# Shaping a nanobody for the recognition helix of a TrmB-type regulator

The target is the sugar-specific transcriptional regulator TrmB from Planctomycetia; the sequence used here may be only one domain of it. TrmB-family proteins regulate transcription by binding DNA.

Target sequence: MKKSSKNKRGSGSGRVRDGKQQGKDAMRDAKSGTAVSPATDSGNRWTFLTNHAHVLIVLHREPSIVLREVALKVGITERAVQRIIQDLEEEGFVKREKIGRRNHYEVLTDQPLRHAIEKHKSIGDLLNLVSE

The site centers on a target helix that carries R79, A80, R83, I84, Q86, D87, E90 and E91. Basic residues sit toward one end and acidic ones toward the other. N51 and H52 from another helix border it, along with loop residues such as R17, T50, I76 and T77.

The binder is a nanobody, numbered sequentially along the chain shown, not by an antibody scheme.

Starting binder sequence: QVQLVESGGGLVQSGDSLRLSCTASGRSIRYYWMGWYRQAPGKRRELVADISRRGSADYADSVKGRFTISRDNTKDTVYLQMNSLKPEDTAVYYCNALDLSIDRDYWGKGTQVTVSS

This is the structural model for those sequences.
């Protein structure tokens, strides 16, 4: 049995909003390898901010959010969320702490943005730009 | 975009060691989480090991202590050192590159590892 799945591995891409993915493979379900799709792909529509930035924004807004909800809000797989959070921790943008049975995330707002074009601004500046 | 080619598979006896290599072209592996997966006949593909862009590794329980993943970004190559091989390790081993910016996996064609008892 099966199979399939889909993906996935989770996999992302199935998701949607203004315009993507969840759950997917290798040589299996979805893609040019040997798999056949899902990507949907809603991801056809590019965004100004990266998946790392979107995860960071969500963690800042909801510091005790569970990873499945982060994945739904960003429109990527839970596996991708876990790896993005590890990237953010390793590079000094996020700290993770257990409080009760949940993780609590702290975004380090004094850290500069990474690209030379934008490194004169901080994470805090980015979060303020997109605040509700 | 990235193309992955595995090498180093073969037929060995139980208890032997084997080292797999995965060489990337088209784009540097520094942009990707890298991993090794395996698939035995009739079973689903499973994660064996992955390694972050900064070199932090994680392993499936069934191989922990016996297998070591490493990456050399200057050679665009990822390795899987497999020690104390068992017949249960018999599978096709696939290299994986994950581009988190678009949540997309890239796969090699695989290399066969067969461990006889």
């Amino acid at each position: 049995m099966k199979k399939s799945s889909k993906n996935k591995r989770g996999s992302g891409s199935g998701r949607v909003r203004d315009g993507k993915q969840q759950g997917k493979d290798a040589m299996r379900d979805a893609k040019s390898g040997t798999a056949v799709s899902p990507a949907t792909d809603s991801g056809n529509r590019w965004t100004f901010l990266t998946n790392h930035a979107h995860v960071l924004i969500v963690l800042h807004r909801e510091p005790s959010i569970v990873l499945r909800e982060v994945a739904l809000k960003v429109g990527i797989t839970e596996r991708a969320v876990q790896r993005i959070i590890q990237d953010l921790e390793e590079e000094g943008f996020v700290k993770r702490e257990k409080i009760g049975r949940r993780n609590h995330y702290e975004v380090l707002t004094d850290q500069p943005l990474r690209h030379a074009i934008e490194k004169h601004k901080s994470i805090g500046d980015l979060l303020n730009l997109v605040s509700e | 975009q990235v193309q992955l080619v595995e090498s180093g598979g073969g037929l060995v006896q139980s208890g032997d060691s084997l080292r797999l290599s995965c060489t990337a072209s088209g784009r540097s592996i520094r942009y990707y989480w890298m991993g090794w997966y395996r698939q035995a006949p009739g079973k689903r593909r499973e994660l064996v090991a992955d390694i972050s862009r900064r070199g932090s590794a994680d392993y499936a329980d069934s191989v922990k202590g016996r297998f070591t993943i490493s990456r050399d970004n200057t050679k665009d190559t990822v390795y899987l050192q497999m020690n104390s091989l068992k017949p249960e390790d018999t599978a096709v081993y696939y290299c994986n590159a994950l581009d988190l910016s678009i949540d997309r996996d890239y796969w090699g064609k695989g290399t066969q590892v067969t461990v006889s008892s």

In the starting model, CDR1 places W33 over the target's R83, Q86 and D87. CDR2 reaches the acidic end through S52, R53 and R54, while its D50 pairs with R83. CDR3 covers the rest with L98, L100, S101, D103 and D105. These structures and binding verdicts are all computed; nobody has measured them.

## 1. D103E

This mutant carries one mutation, D103E, in CDR3. Predicted binding with D103E worsens by a wide margin, so the parent sequence stays as it was.

In the parent, D103 nestles against the target's I76, T77 and A80, and its side chain hydrogen-bonds to T77, including the T77 backbone. The model finds no reliable placement for E103. Glutamate keeps the charge but is longer, so the likely problem is fit.

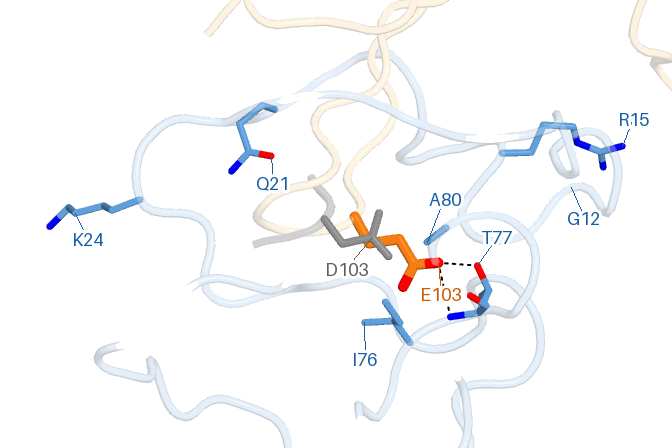
D103E near the target's I76, T77 and A80, with the old side chain in gray, the new one in orange and target residues in blue. These views use one predicted model apiece and draw its polar contacts as dashes; the text follows the consensus of the predictions, so the two can differ.

## 2. L100I, I102T and R104G

Three CDR3 mutations arrive together: L100I, I102T and R104G. Against the target, this variant is predicted to perform far worse than the running best, and the parent sequence is kept.

L100 is the parent's central greasy contact, resting on the target's H52, A80, R83 and I84, while its backbone bonds to N51. I102 makes only slight contact with K20 and N51, and R104 has no steady partner. The new pose is too uncertain to read. Isoleucine's different shape may suit the L100 pocket poorly, but the three effects cannot be separated.

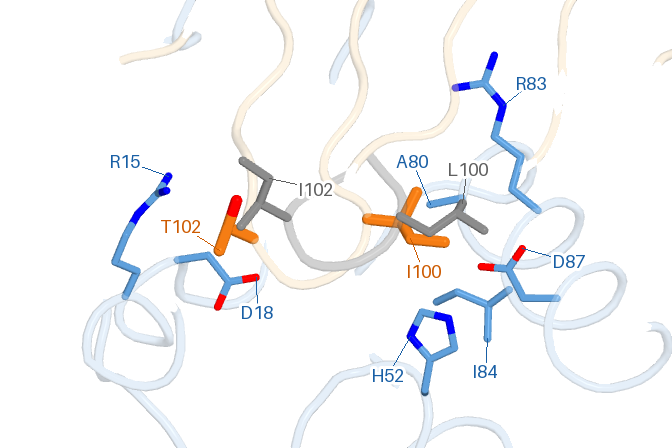
L100I and I102T, shown with target residues including H52, A80, R83 and I84.

## 3. S52D and S101N

This mutant pairs S52D in CDR2 with S101N in CDR3. Introduced into the binder, the two give a predicted affinity that is severely compromised, and the parent sequence is unchanged.

S52 hydrogen-bonds to the target's E90, and the backbone of S101 bonds to N51. Neither replacement has a trustworthy modelled position. An inference for S52D is that a negative charge facing E90 is repelled; the share due to S101N is unknown.

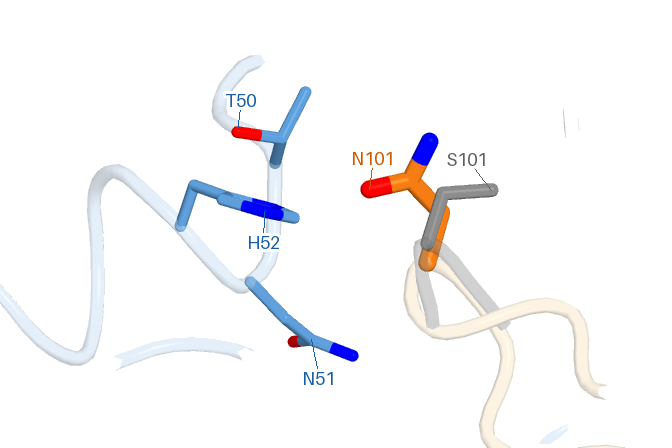
S101N beside the target's T50, N51 and H52.

## 4. R54L

The single mutation here is R54L, in CDR2. The comment it earns is that it seems to help predicted binding, and L54 becomes part of the parent sequence.

R54 forms a salt bridge with the target's E91 and a hydrogen bond to the backbone of E90. L54 gives up both and simply rests against E91, in a somewhat shifted pose. The contacts alone do not explain a gain. One possibility is that leucine avoids the cost of stripping water from a charged side chain.

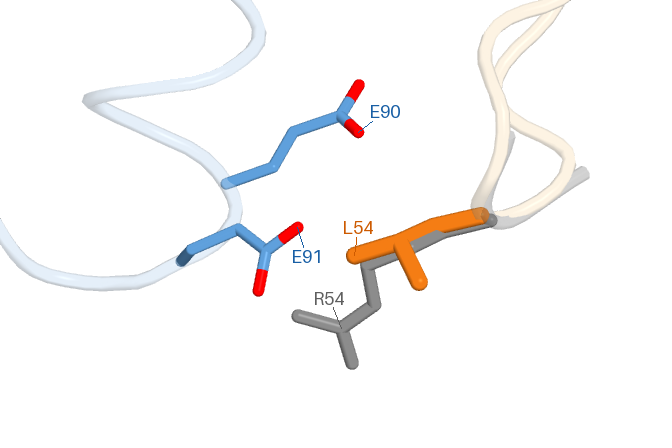
R54L next to the target's E90 and E91.

## 5. W33Y, S101D and D105Q

This mutant combines W33Y in CDR1 with S101D and D105Q in CDR3. Predicted binding with the trio worsens greatly, so the parent sequence, now with L54, stands.

W33 covers the target's R83 and Q86 and both touches and hydrogen-bonds to D87. S101 bonds to N51 through its backbone, and D105 forms a salt bridge with R79. No dependable pose emerges for the replacements. Glutamine has no charge to offer R79, which is a plausible part of the loss, though not a proven one.

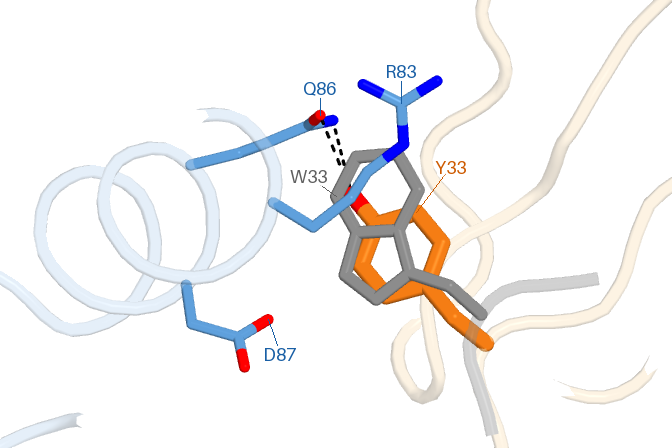
W33Y facing the target's R83, Q86 and D87.

## 6. W33F, S101D and I102E

The mutations are W33F in CDR1 plus S101D and I102E in CDR3. Against the target, this variant is predicted to perform far worse than the parent sequence, which is retained.

W33 has the same role as before, S101 still bonds to N51 through its backbone, and I102 only grazes N51. The model cannot place the new side chains with confidence. Phenylalanine stays aromatic but cannot make a side-chain hydrogen bond to D87, which may contribute alongside the two added acids.

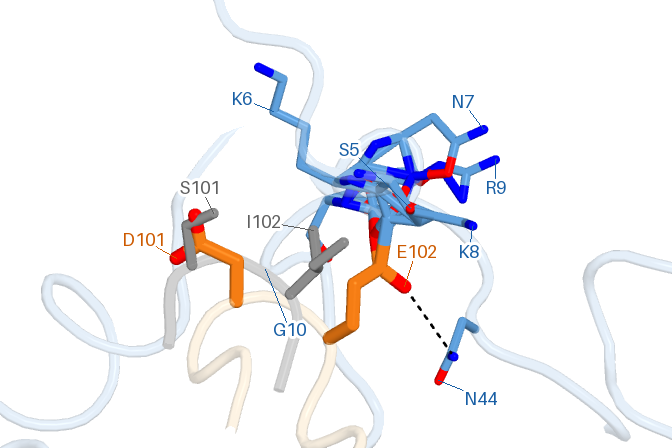
S101D and I102E, with target residues S5 through G10 and N44.

## 7. S52E and I102L

This mutant joins S52E in CDR2 to I102L in CDR3. Introduced into the binder, they give a predicted affinity that is strongly compromised, and the parent sequence carries on.

S52 supplies a hydrogen bond to the target's E90; I102 has little contact beyond a light touch on N51. Neither new residue is positioned reliably. As with S52D, an acid set against E90 probably meets like charge, though I102L changes at the same time.

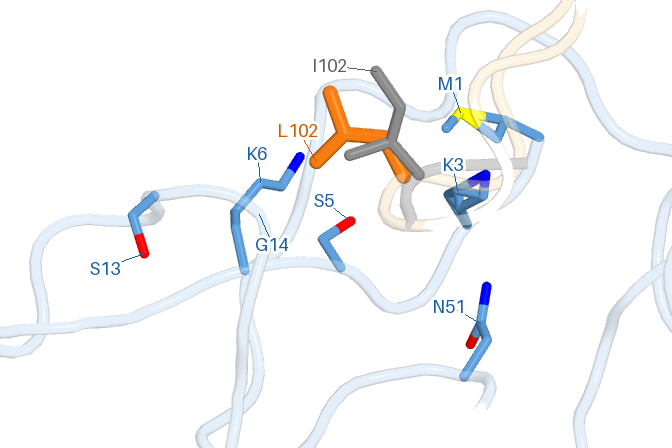
I102L, shown with N51 and residues from the target's N-terminal stretch.

## 8. W33F and S56G

Here W33F in CDR1 comes with S56G in CDR2. The comment on this pair is that it seems to hurt predicted binding badly, and the parent sequence remains.

This time the pose can be read, although it shifts. F33 still covers the target's R83 and Q86 but loses both its contact and its hydrogen bond with D87. S56 hydrogen-bonds to E90, whereas G56 only brushes Q86 and E90. Two polar links disappear together, a reasonable explanation that does not say which matters more.

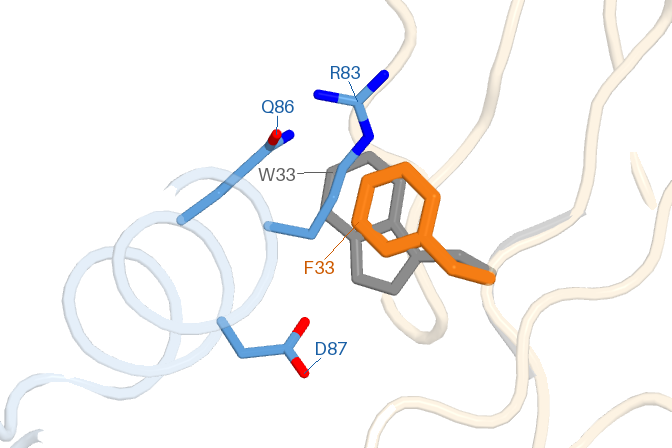
W33F with the target's R83, Q86 and D87, the old binder laid onto the new pose.

## 9. S52Y, L98W and I102Y

Three mutations go in: S52Y in CDR2, and L98W and I102Y in CDR3. Predicted binding with them worsens by a large margin, leaving the parent sequence in place.

S52 bonds to the target's E90, L98 rests on R83, and I102 scarcely meets N51. The mutant's interface is not confidently modelled. All three replacements are larger, so crowding is a fair guess, but no single one can be blamed.

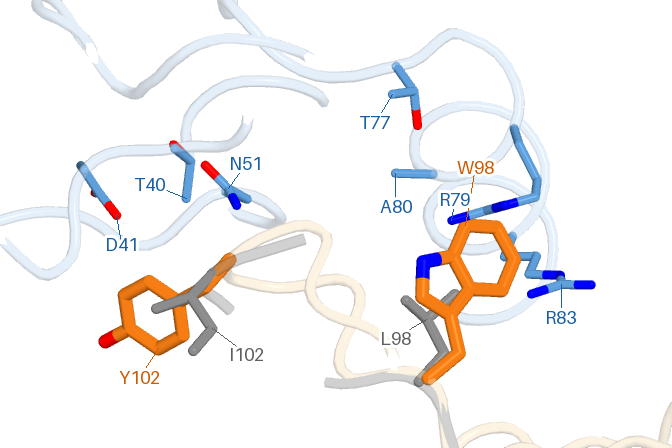
L98W and I102Y near the target's N51, T77, R79 and R83, the variant laid onto the earlier design's pose.

## 10. S56T and S101M

This mutant carries S56T in CDR2 and S101M in CDR3. Against the target, it is predicted to perform better than the running best, and both mutations enter the parent sequence.

T56 keeps the hydrogen bond that S56 makes to the target's E90. M101 keeps the backbone bond to N51 and adds contact with T50, while the pose shifts. Methionine's longer, greasy side chain plausibly accounts for that extra contact, but this mutant alone cannot divide the credit.

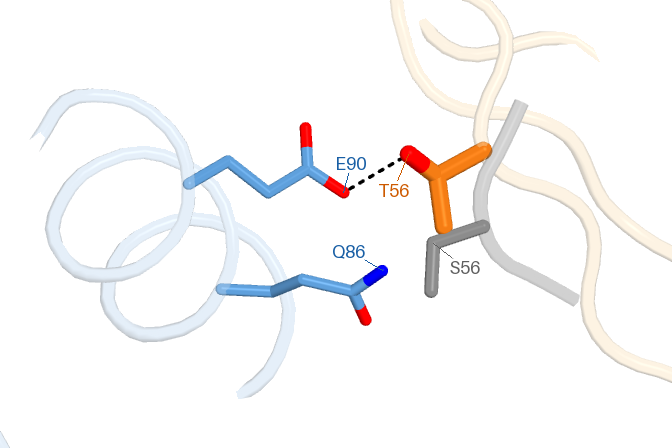
S56T beside the target's Q86 and E90.

## 11. L54R and D105L

The mutations are L54R in CDR2, which restores the starting residue, and D105L in CDR3. Introduced into the binder, they give a predicted affinity that is heavily compromised, so the parent sequence keeps L54 and D105.

L54 lies against the target's E91, and D105 holds a salt bridge with R79. The replacements have no dependable pose. D105L removes the acid paired with R79, a likely cost, although L54R may add its own.

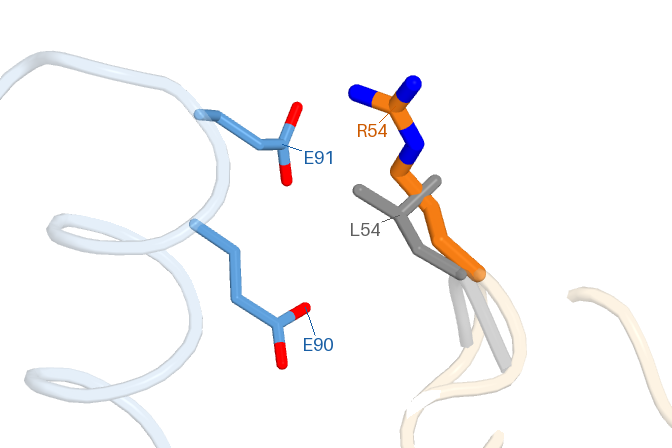
L54R by the target's E90 and E91, the variant laid onto the earlier design's pose.

## 12. S52A and N96H

This mutant has S52A in CDR2 and N96H in CDR3. The comment attached to the pair is that it seems to hurt predicted binding severely, and the parent sequence is not altered.

S52 hydrogen-bonds to the target's E90, while N96 makes only marginal contact with R79. The model offers no firm pose for either new residue. Alanine's side chain cannot hydrogen-bond, so losing the E90 link is a plausible cause, with N96H unresolved.

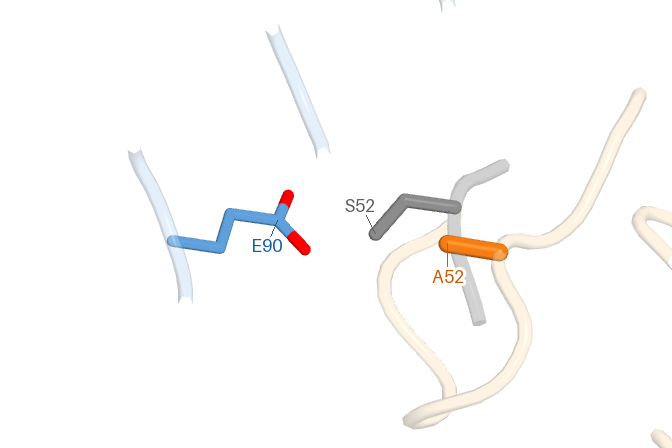
S52A opposite the target's E90.

## 13. L54F, L98A and D105E

Three mutations combine: L54F in CDR2, with L98A and D105E in CDR3. Predicted binding with this set worsens markedly, and the parent sequence holds its place.

F54 spreads over the target's E90 and E91, where L54 meets only E91. L98 rests on R79, but A98 just grazes R83. E105 loses D105's salt bridge with R79. D50 gains a salt bridge with R79 and contact with R83, yet L100 loses its backbone bond to N51 and its contacts with H52 and A80. The weakened CDR3 contacts probably outweigh the gains in CDR2.

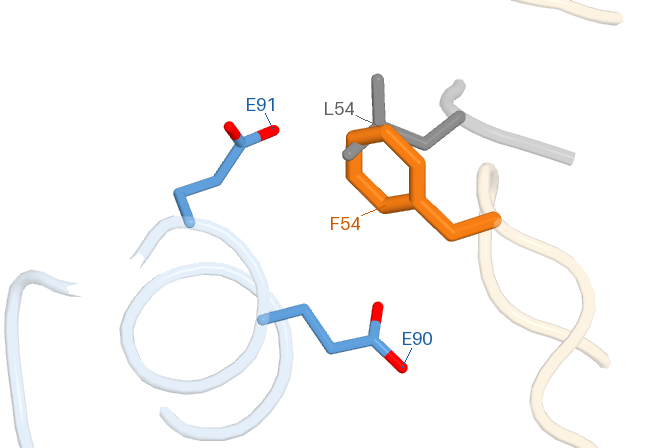
L54F against the target's E90 and E91.

## 14. T56S

One mutation is made, T56S, returning CDR2 to its starting residue there. Against the target, T56S is predicted to perform on par with the running best, and the parent sequence keeps T56.

Both residues hydrogen-bond to the target's E90, though the pose shifts. Since both carry a hydroxyl group, the similar result makes sense. It also suggests that M101 accounts for most of the predicted gain seen when S56T and S101M came together.

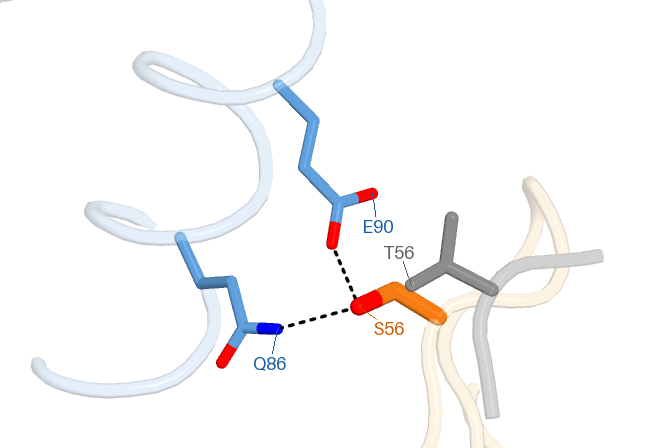
T56S near the target's Q86 and E90.

## 15. N96W, L98S and D105I

All three mutations fall in CDR3: N96W, L98S and D105I. Introduced into the binder, they give a predicted affinity that is greatly compromised, and the parent sequence persists.

N96 hardly meets the target's R79, L98 rests on it, and D105 pairs with it through a salt bridge. The mutant's pose is not reliable. With D105I, neither position 98 nor 105 offers an acid to R79, which may explain part of the loss.

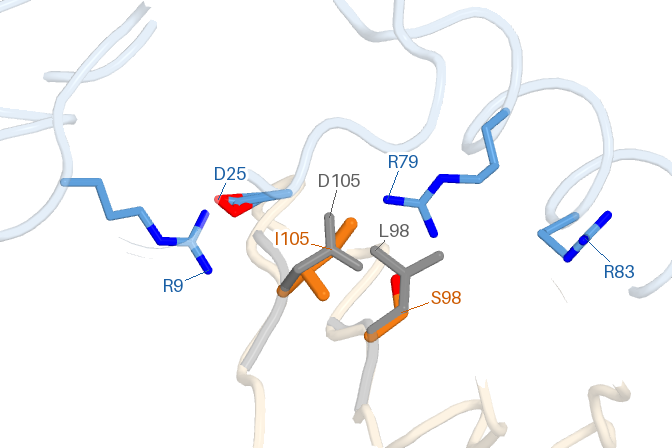
L98S and D105I around the target's R79 and R83, the variant laid onto the earlier design's pose.

## 16. Y59R, L98D and D105L

This mutant brings together Y59R in CDR2 with L98D and D105L in CDR3. The comment on the trio is that it seems to help predicted binding, and all three mutations join the parent sequence.

D98 forms salt bridges with the target's R79 and R83, where L98 only rested on R79. L105 gives up D105's salt bridge but lies against R79, and D103 gains a salt bridge with the same residue. R59 makes only faint contact with R17. The likely benefit is that the acid has moved to a position where it meets two arginines, though the mutations are not tested separately.

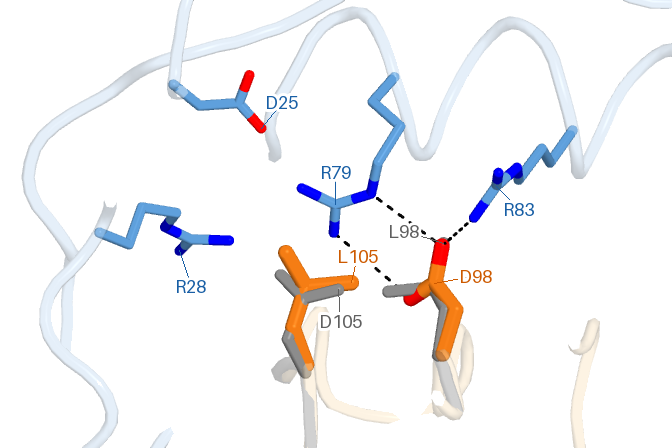
L98D and D105L at the target's R79 and R83, the old binder laid onto the new pose.

## What this target wants from a binder

The overall best is the parent sequence as it now stands, with R54L, S56T, Y59R, L98D, S101M and D105L. It is predicted to bind far better than the starting design, with a confident modelled interface.

Final binder sequence: QVQLVESGGGLVQSGDSLRLSCTASGRSIRYYWMGWYRQAPGKRRELVADISRLGTADRADSVKGRFTISRDNTKDTVYLQMNSLKPEDTAVYYCNADDLMIDRLYWGKGTQVTVSS

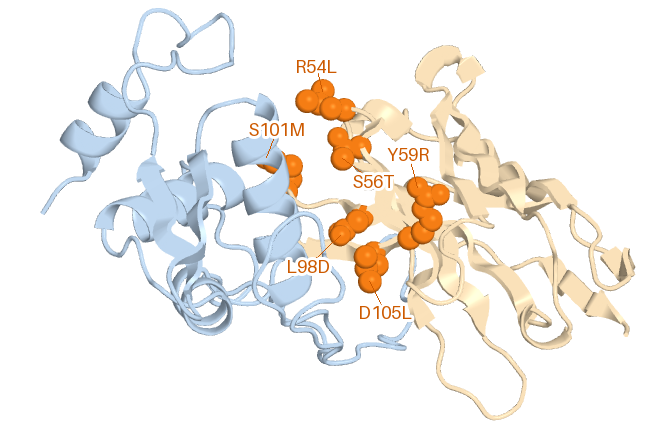
The whole final complex, with the target in pale blue, the binder in pale orange and the changed side chains as orange spheres.

The predictions favor acids facing the target's R79 and R83. D50 and D98 fill that role, and D103 also reaches T77. D103 is the clearest case for precise fit, since glutamate alone is costly there. Position 105 seems to depend on its surroundings: replacing its aspartate goes badly in every mutant that lacks an acid at 98, while leucine is accepted alongside D98.

At the acidic end, small hydroxyl side chains suit E90. Serine and threonine are nearly interchangeable at 56. At 52, every replacement of serine accompanies a large loss, but always with other mutations. R53 pairs with D87, while leucine at 54 is favored over arginine, a result the contacts do not fully explain.

Greasy contacts complete the surface: L100 in the center and M101 against T50. W33 looks worth keeping, as both tyrosine and phenylalanine appear only in losing combinations. The predictions advise against acids at 52, where E90 waits, and against removing the negative charge facing R79 without supplying another nearby.